# Design review: a minibinder for an anti-sigma factor antagonist

The target was an anti-sigma factor antagonist from Micromonosporaceae, possibly a single domain of it: MELLLSSEQGHDCTIVAVTGDLDLSTSHQLRRRLQTAIEEGARQVVVDLGGVGFMDSSALGMLVVTFKQLRNLGGRLCLAAPRGITRTVIEITAVDKAIDVYDTVAEAEASAAGR

The starting binder had 89 residues: MSEEEREEVERIREKTKMYIPDILDLGELRIYVFVGRYKNKKGETKYLVVVYRFDKETGKLIVTRMELVSSEEELEEVLKEIKEELERQ

The predicted pose of the binder on its target:
């Protein structure tokens, strides 16, 4: 299963949109895209999960590592629009208690504006 | 669980163990839930759910529940059962 990734600049943030399944075989593609964004100076990063049909714990662990990396640089990673199994995986691992999760990308963008 | 299934399960768990310390370090240290998807040798899609309890005294993860199911519907049911159990604390 191939992963479709795109990046765009929102207001005060970088939005990385993901379409497809996130698992051991695909999560490295997202990791590379996030690392490239950080190397290019991104500090407020929204990962748009609206197109993700399945996400396993390995992909979530990679997102946690990236969250910590951004936090150490004075930035922030948050998640937007998880659905179905993806939302359940985030909640059951309690990652949503540490990483901010928004129902929509628009809400996540608004949070990057400092309010 | 057959020996072949046990070997497949262990390979999947090993590939994801590198992230467990990072998740536990987020401050929710008591329970970690692993969720994974793989295809077995017959080409059948399987879903593995493992519940770990972190033992602060020994520093080890103890498996308290393991479920192997064959469909997303069964997976959702198992995850909801686990979530409800965890929320009853």
């Amino acid at each position: 299963m191939e992963l479709l990734l795109s990046s765009e600049q929102g207001h005060d943030c970088t939005i990385v949109a993901v379409t497809g399944d996130l698992d051991l075989s695909t999560s490295h593609q997202l990791r590379r895209r996030l690392q490239t964004a950080i190397e290019e100076g991104a500090r407020q990063v929204v990962v748009d999960l609206g197109g993700v049909g399945f996400m396993d714990s390995s992909a979530l662990g990679m997102l946690v590592v990236t969250f910590k990396q951004l936090r150490n640089l004075g930035g922030r990673l948050c998640l937007a629009a998880p659905r179905g199994i993806t939302r359940t995986v985030i909640e059951i691992t309690a990652v949503d208690k540490a990483i901010d999760v928004y129902d929509t990308v628009a809400e996540a963008e608004a949070s990057a504006a400092g309010r | 669980m057959s020996e072949e299934e046990r070997e497949e399960v262990e390979r999947i768990r090993e590939k994801t163990k590198m992230y467990i310390p990072d998740i536990l370090d987020l401050g929710e240290l008591r329970i970690y839930v692993f969720v994974g998807r793989y295809k077995n040798k017959k080409g059948e899609t399987k879903y593995l759910v493992v519940v770990y309890r972190f033992d602060k005294e020994t520093g080890k993860l103890i498996v308290t529940r393991m479920e192997l199911v064959s469909s997303e519907e069964e997976l959702e049911e198992v995850l909801k059962e686990i979530k409800e159990e965890l929320e009853r604390q």

The site combined a largely hydrophobic helical face with an acidic loop region. One target helix ran through Ser57, Gly61, Val64 and Lys68, and another presented Ile85, Val89 and Ile92. The target's loops contributed Asp21, Asp23 and Asp56, along with the nonpolar Leu24 and Phe54.

In the starting model, the binder's first helix lay along the target's Ser57 helix and reached its Leu24. The binder's first strand made backbone hydrogen bonds to target Ser57 and placed Arg37 beside the acidic loops, while its second helix covered target Ile85 and Ile92.

All structures were computed, and every effect described rests on a structure prediction model's score for the interface, with nothing measured. Each mutant was made from the best design so far, the incumbent, and compared with it. Changes always refer to binder residues.

## The first helix and its neighboring loop

Leu26Trp/Leu86His ranked lower than the starting design and was dropped. In the binder's first helix, Leu26 had rested against target Val64, Phe67, Val95 and Ala98. Tryptophan kept these contacts except for Phe67, and binder Ile23 lost touch with target Gly61. In the second helix, His86 gave up leucine's faint contact with target Ile92. The rigid indole may have fitted the hydrophobic patch poorly, although the two changes were not separated.

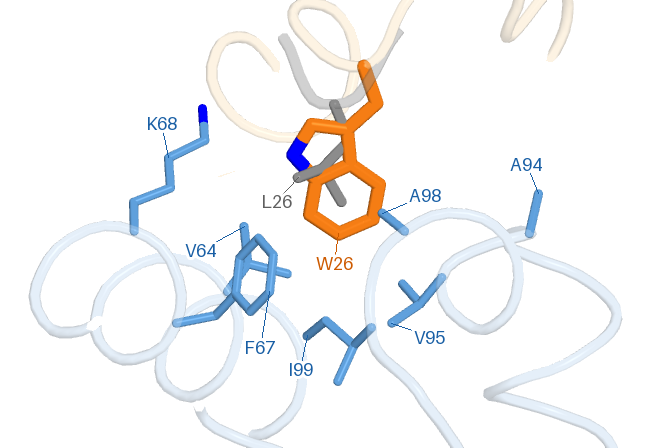
Leu26Trp near target Val64, Phe67, Val95 and Ala98, with the old side chain in gray, the new one in orange and target residues in blue. Here and below, any dashes link polar atoms that lie close in one sampled model; some don't hold up in repeat predictions, and the text doesn't count them.

With Thr16Tyr/Gly27Val, the modelled interface improved, and this mutant became the incumbent. Thr16, in the first helix, had reached only target Leu24. The longer tyrosine also lay against target Asp56 and Ser58 and hydrogen-bonded to Asp56, its ring and hydroxyl suiting a partly nonpolar, partly acidic surface. In the binder's loop, Val27 touched target Val95 where glycine had made no lasting contact, and binder Leu26 gained target Ile99. Either change could have contributed.

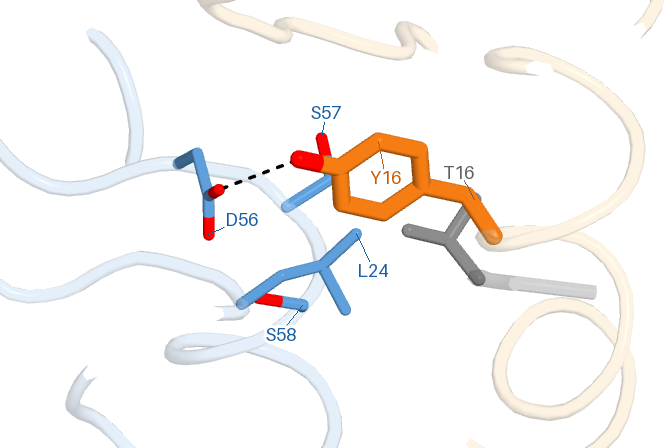
Thr16Tyr with target Leu24, Asp56, Ser57 and Ser58.

## The first strand and the helix beside it

Ile23Ala/Arg37Trp was predicted to bind worse and was not kept. Shortening Ile23 in the first helix removed its packing against target Gly61 and Val64. On the strand, tryptophan still touched target Phe54 and hydrogen-bonded to target Asp23, but it could not replace arginine's salt bridges to Asp21 and Asp23. Binder Tyr19 and Val27 also lost contacts. Extra packing around target Phe54 evidently did not make up for these losses.

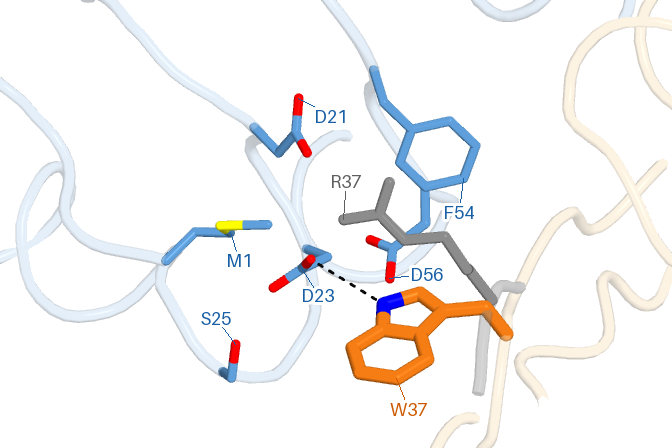
Arg37Trp among target Asp21, Asp23, Phe54 and Asp56.

Gly36Ala scored about level with the incumbent, which stayed in place. This strand position only grazed target Asp56 with either residue, so the added methyl group seemed to be tolerated while offering the target little.

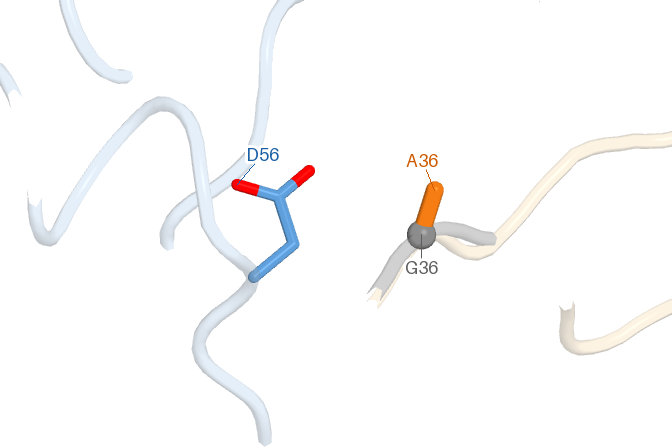
Gly36Ala beside target Asp56.

The modelled interface deteriorated with Tyr19Arg/Arg37Met, and the pair was discarded. Tyr19, in the first helix, had covered target Ser58, Gly61, Met62 and Val65, whereas arginine reached only Ser58 and Gly61. Met37 packed against target Asp23 and Phe54 but had no charge with which to form salt bridges. Binder Asp22 also lost its salt bridge to target Lys68. Both the reduced packing and the lost charge pairing were plausible causes.

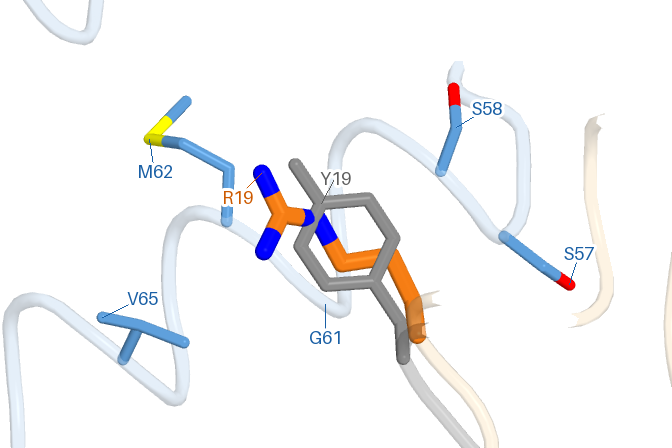
Tyr19Arg near target Ser58, Gly61, Met62 and Val65.

Pro21Leu/Gly36Ala scored above the incumbent and replaced it. Position 21, in the binder's first helix, made no sustained target contact as either residue, and Ala36 still only brushed target Asp56. The differences lay elsewhere: binder Tyr19 exchanged target Met62 and Val65 for Leu24, binder Leu26 reached target Lys68, and binder Arg37 gained a backbone hydrogen bond to target Asp56. The salt bridge from binder Asp22 to target Lys68 disappeared.

Since Gly36Ala alone had been neutral, the gain probably came from Pro21Leu or from the combination. Proline cannot donate a backbone hydrogen bond, so replacing it may have let the helix settle differently.

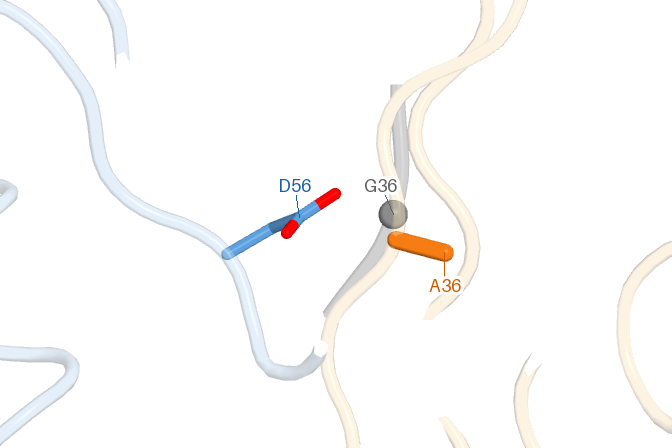
Gly36Ala, from the Pro21Leu/Gly36Ala mutant, next to target Asp56.

Tyr19Asp ranked below the new incumbent and was set aside. Aspartate stayed against target Ser58 and Gly61 but no longer reached Leu24, and binder Arg37 lost its backbone hydrogen bond to target Asp56. This single change showed that tyrosine was preferred here, perhaps because its ring covered nonpolar surface that a short, charged side chain could not.

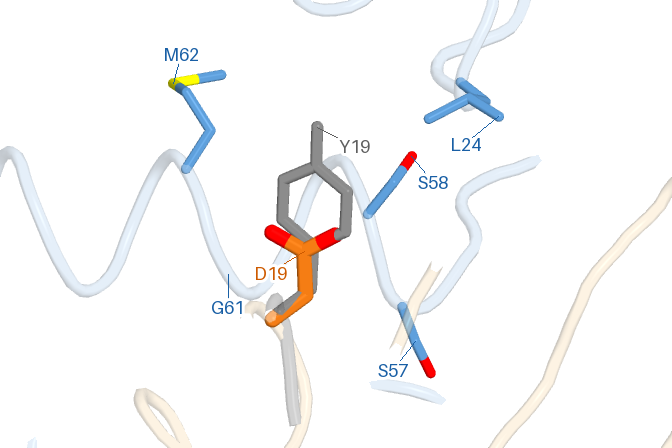
Tyr19Asp with target Leu24, Ser58 and Gly61.

Val27Gly/Ala36Gly, which restored both original glycines, scored below the incumbent, so valine and alanine stayed. Loop residue 27 lost its light contact with target Ala94 and Ala98, while strand residue 36 remained at the edge of target Asp56. Such small differences did not explain the result well. The glycines may have made the binder's backbone more flexible.

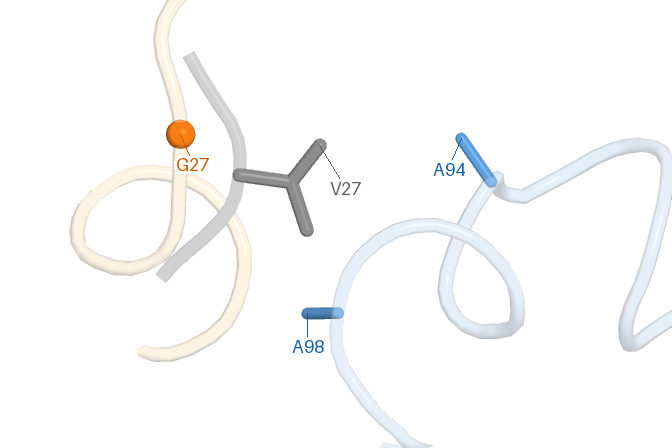
Val27Gly near target Ala94 and Ala98.

## The acidic loops and the surrounding helices

Tyr19Trp/Arg37Leu was predicted to bind far worse and was rejected. Trp19 retained target Ser58 and Gly61 but traded Leu24 for Met62. Leu37 preserved the backbone hydrogen bond to target Asp56 and packed against target Asp23 and Phe54, yet the salt bridges were gone. Placing a hydrocarbon beside the target's carboxylates was a likely cost, though tryptophan may have shared the blame.

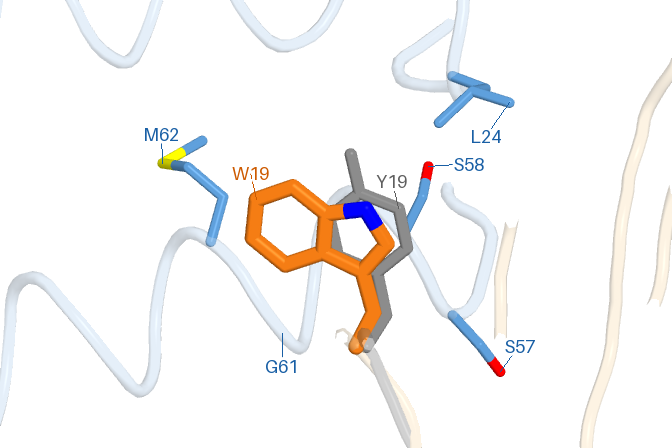
Tyr19Trp with target Leu24, Ser58, Gly61 and Met62.

Arg37Tyr/Glu76Gln also ranked much lower and was not carried forward. In the second helix, Gln76 touched target Ile85 just as glutamate had. Tyr37 lay against target Asp23 and Phe54 but lost the salt bridges and the backbone hydrogen bond to target Asp56. Those differences pointed toward position 37, and added packing by binder Ile23, Val35 and Glu72 did not rescue the mutant.

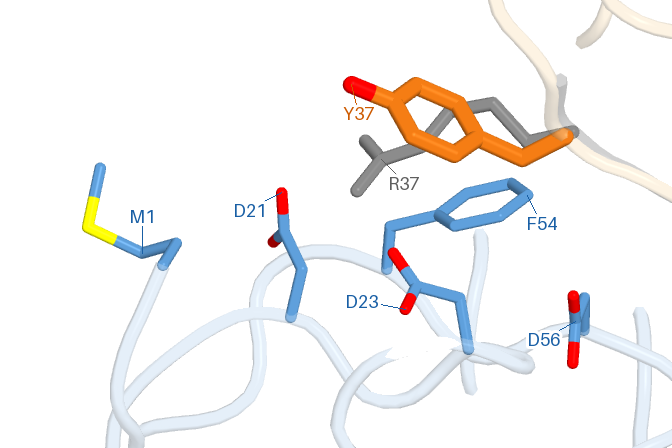
Arg37Tyr beside target Asp21, Asp23, Phe54 and Asp56.

Leu26Tyr/Arg37Thr scored far below the incumbent and was dropped. The model could not place this binder reliably, so its new contacts were unknown. Leu26 had packed against target Val64, Phe67, Lys68 and Ala98, and Arg37 had paired with target Asp21 and Asp23. A bulky ring in the first spot and a short, neutral side chain in the second may have disturbed two anchors at once.

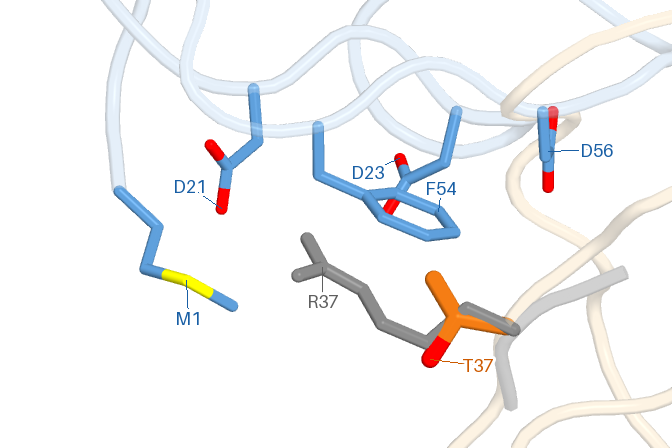
Arg37Thr, laid onto the earlier design's pose, with target Asp21, Asp23, Phe54 and Asp56.

For Tyr19Glu/Thr58Ser, the modelled interface deteriorated sharply, leaving the incumbent unchanged. Again no trustworthy pose emerged. Binder Thr58 sat in a loop with no regular target contact, whereas Tyr19 had covered target Leu24, Ser58 and Gly61. Glutamate was the likelier culprit, since it removed the ring and brought negative charge toward an acidic region, but an indirect effect of the loop change could not be excluded.

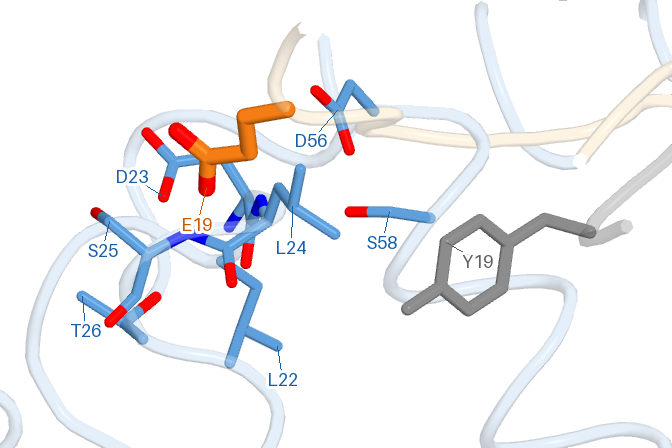
Tyr19Glu, laid onto the earlier design's pose, near target Asp23, Leu24, Asp56 and Ser58.

## The second helix and the hydrophobic face

Leu26Met/Glu72Pro made no clear difference to the ranking and was not adopted. Methionine reproduced leucine's contacts with target Val64, Phe67, Lys68 and Ala98, as might be expected of a flexible hydrophobic side chain of similar size. In the second helix, Glu72 had only skimmed target Gly53, Phe54 and Ile85, and proline kept a faint contact with Ile85.

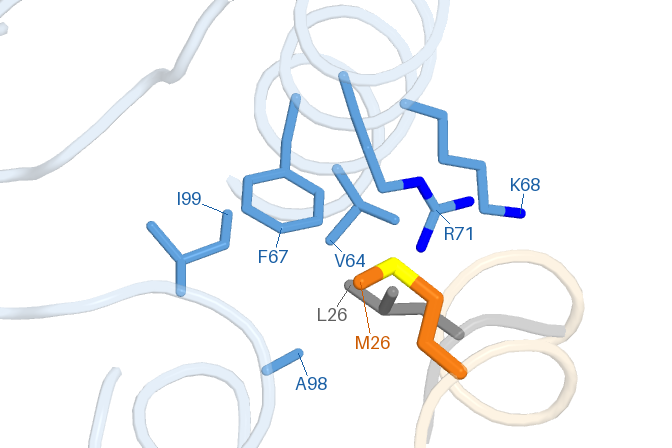
Leu26Met against target Val64, Phe67, Lys68 and Ala98.

Phe34Tyr/Glu72Tyr ranked lower, and neither change was retained. On the strand, Tyr34 touched target Ser57 as phenylalanine had. Tyr72 packed against target Phe54 and Ile85 and hydrogen-bonded to the backbone of target Gly53 and Ile85. However, binder Arg37 lost its backbone hydrogen bond to target Asp56, and binder Leu79 lost target Ile92. The new contacts may have come at the expense of the fit elsewhere.

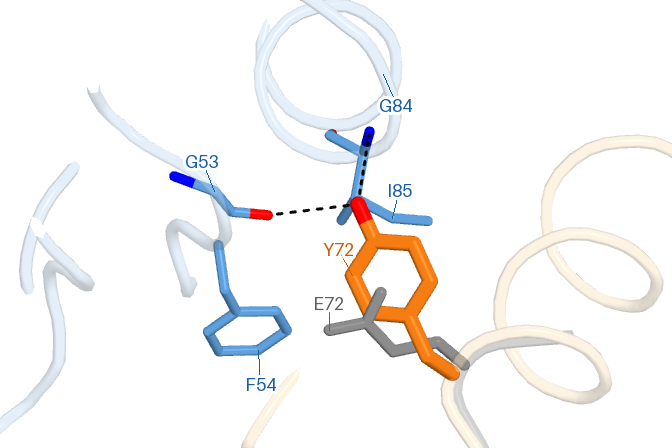
Glu72Tyr with target Gly53, Phe54 and Ile85.

Arg37His/Glu72Asp was predicted to bind much worse and was discarded. Histidine touched target Asp21, Asp23 and Phe54 and hydrogen-bonded to Asp23, but the salt bridges and the backbone bond to target Asp56 were lost. Asp72 kept only a marginal contact with target Ile85. Being shorter than arginine and mostly uncharged at neutral pH, histidine was probably a poor partner for the aspartates.

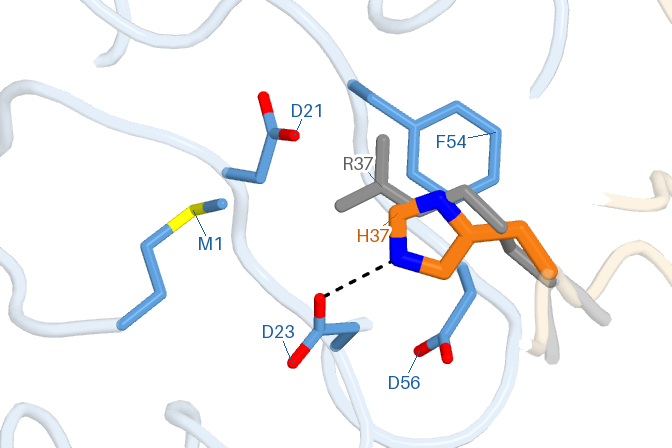
Arg37His among target Asp21, Asp23, Phe54 and Asp56.

## The surface around target Ser57 and Asp56

Phe34Met ranked higher and became the incumbent. Methionine made less contact with target Ser57 than phenylalanine had, while binder Ile23 gained target Leu60. That contact had also appeared in several lower-ranked mutants, so it was not a sufficient explanation. The flexible side chain may have eased packing around the strand, but the contacts left the cause unresolved.

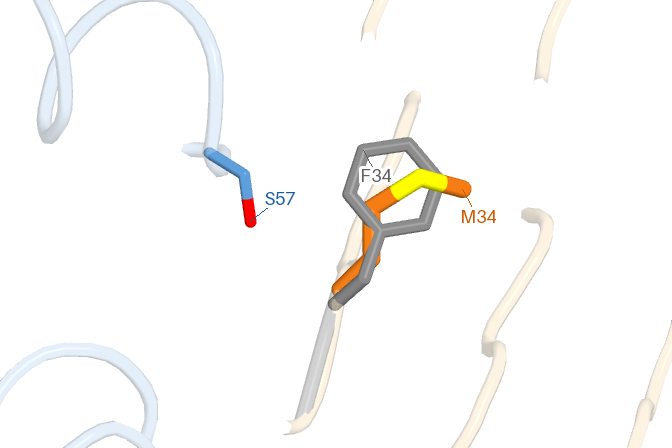
Phe34Met beside target Ser57.

Tyr38Phe left the score essentially unchanged, and tyrosine stayed. Neither residue at this strand position made lasting contact with the target, consistent with the hydroxyl having little role at the interface.

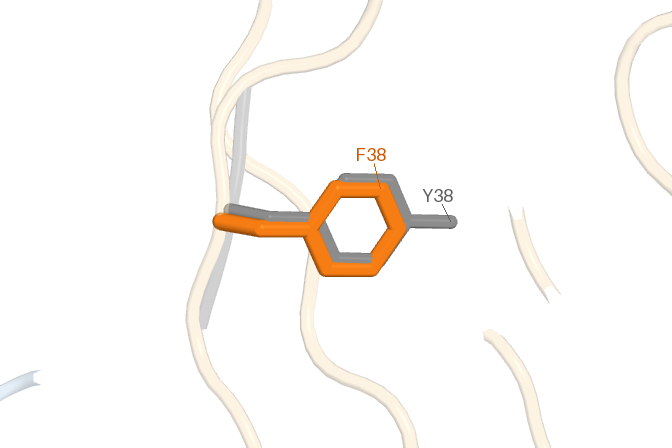
Tyr38Phe, with no target residue close enough to be drawn.

Tyr16Arg/Leu29Phe scored far below the incumbent and was rejected. Arg16 kept target Leu24 and formed a salt bridge with target Asp56, but gave up tyrosine's packing against target Asp56, Ser57 and Ser58. In the binder's loop, Phe29 touched target Ala94 as leucine had. The pattern suggested that a salt bridge could not replace the ring's broad coverage, though Phe29 was never tested alone.

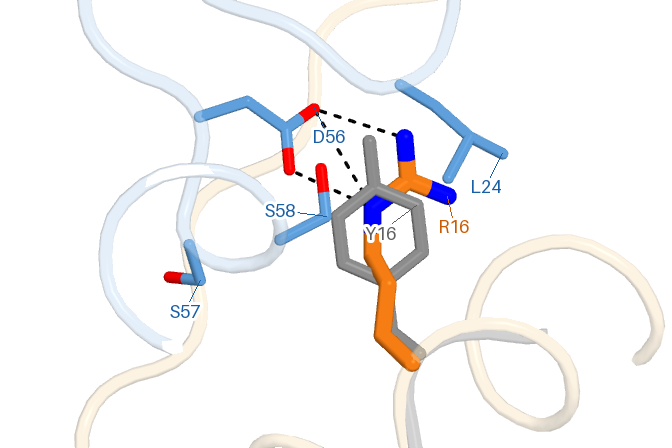
Tyr16Arg with target Leu24, Asp56, Ser57 and Ser58.

## What the target wanted

The best design carried Thr16Tyr/Pro21Leu/Gly27Val/Phe34Met/Gly36Ala. It ranked far above the start and had a confidently predicted interface: MSEEEREEVERIREKYKMYILDILDLVELRIYVMVARYKNKKGETKYLVVVYRFDKETGKLIVTRMELVSSEEELEEVLKEIKEELERQ

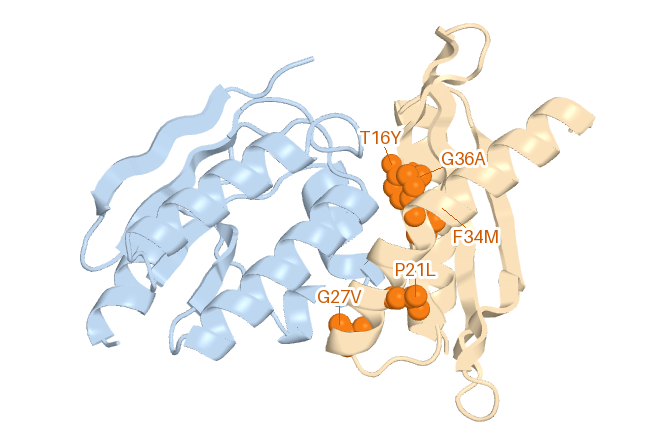
The whole final complex, with the target in pale blue, the binder in pale orange and the side chains that differ from the start as orange spheres.

The predictions favored arginine at binder position 37, pairing with target Asp21 and Asp23 while resting against Phe54. Every mutant that replaced it lost those salt bridges or a reliable pose and ranked lower, although each also carried a second change. They also favored tyrosines at binder positions 16 and 19, covering the surface around target Leu24 and Ser58, with Tyr16 hydrogen-bonding to target Asp56.

Along the target's helical face, the models favored aliphatic side chains: binder Ile23 near target Leu60 and Gly61, and leucine or methionine at binder position 26 against target Val64, Phe67 and Ala98. The best model also retained contacts that no change had tested directly. Binder Val35 made backbone hydrogen bonds to target Ser57, binder Val33, Leu79 and Ile82 covered target Ile92, and binder Asp25 and Lys83 paired with target Lys68 and Glu91, respectively.

At binder positions with little target contact, the predictions favored Met34, along with Leu21, Val27 and Ala36 in place of proline and glycines, possibly through effects on the binder's own shape. With the caution that most changes came in pairs, they argued against a neutral residue at 37, charged residues at 16 or 19, alanine at 23 and large aromatics at 26. Added contacts did not raise the ranking when established charge pairs or packing were lost in exchange.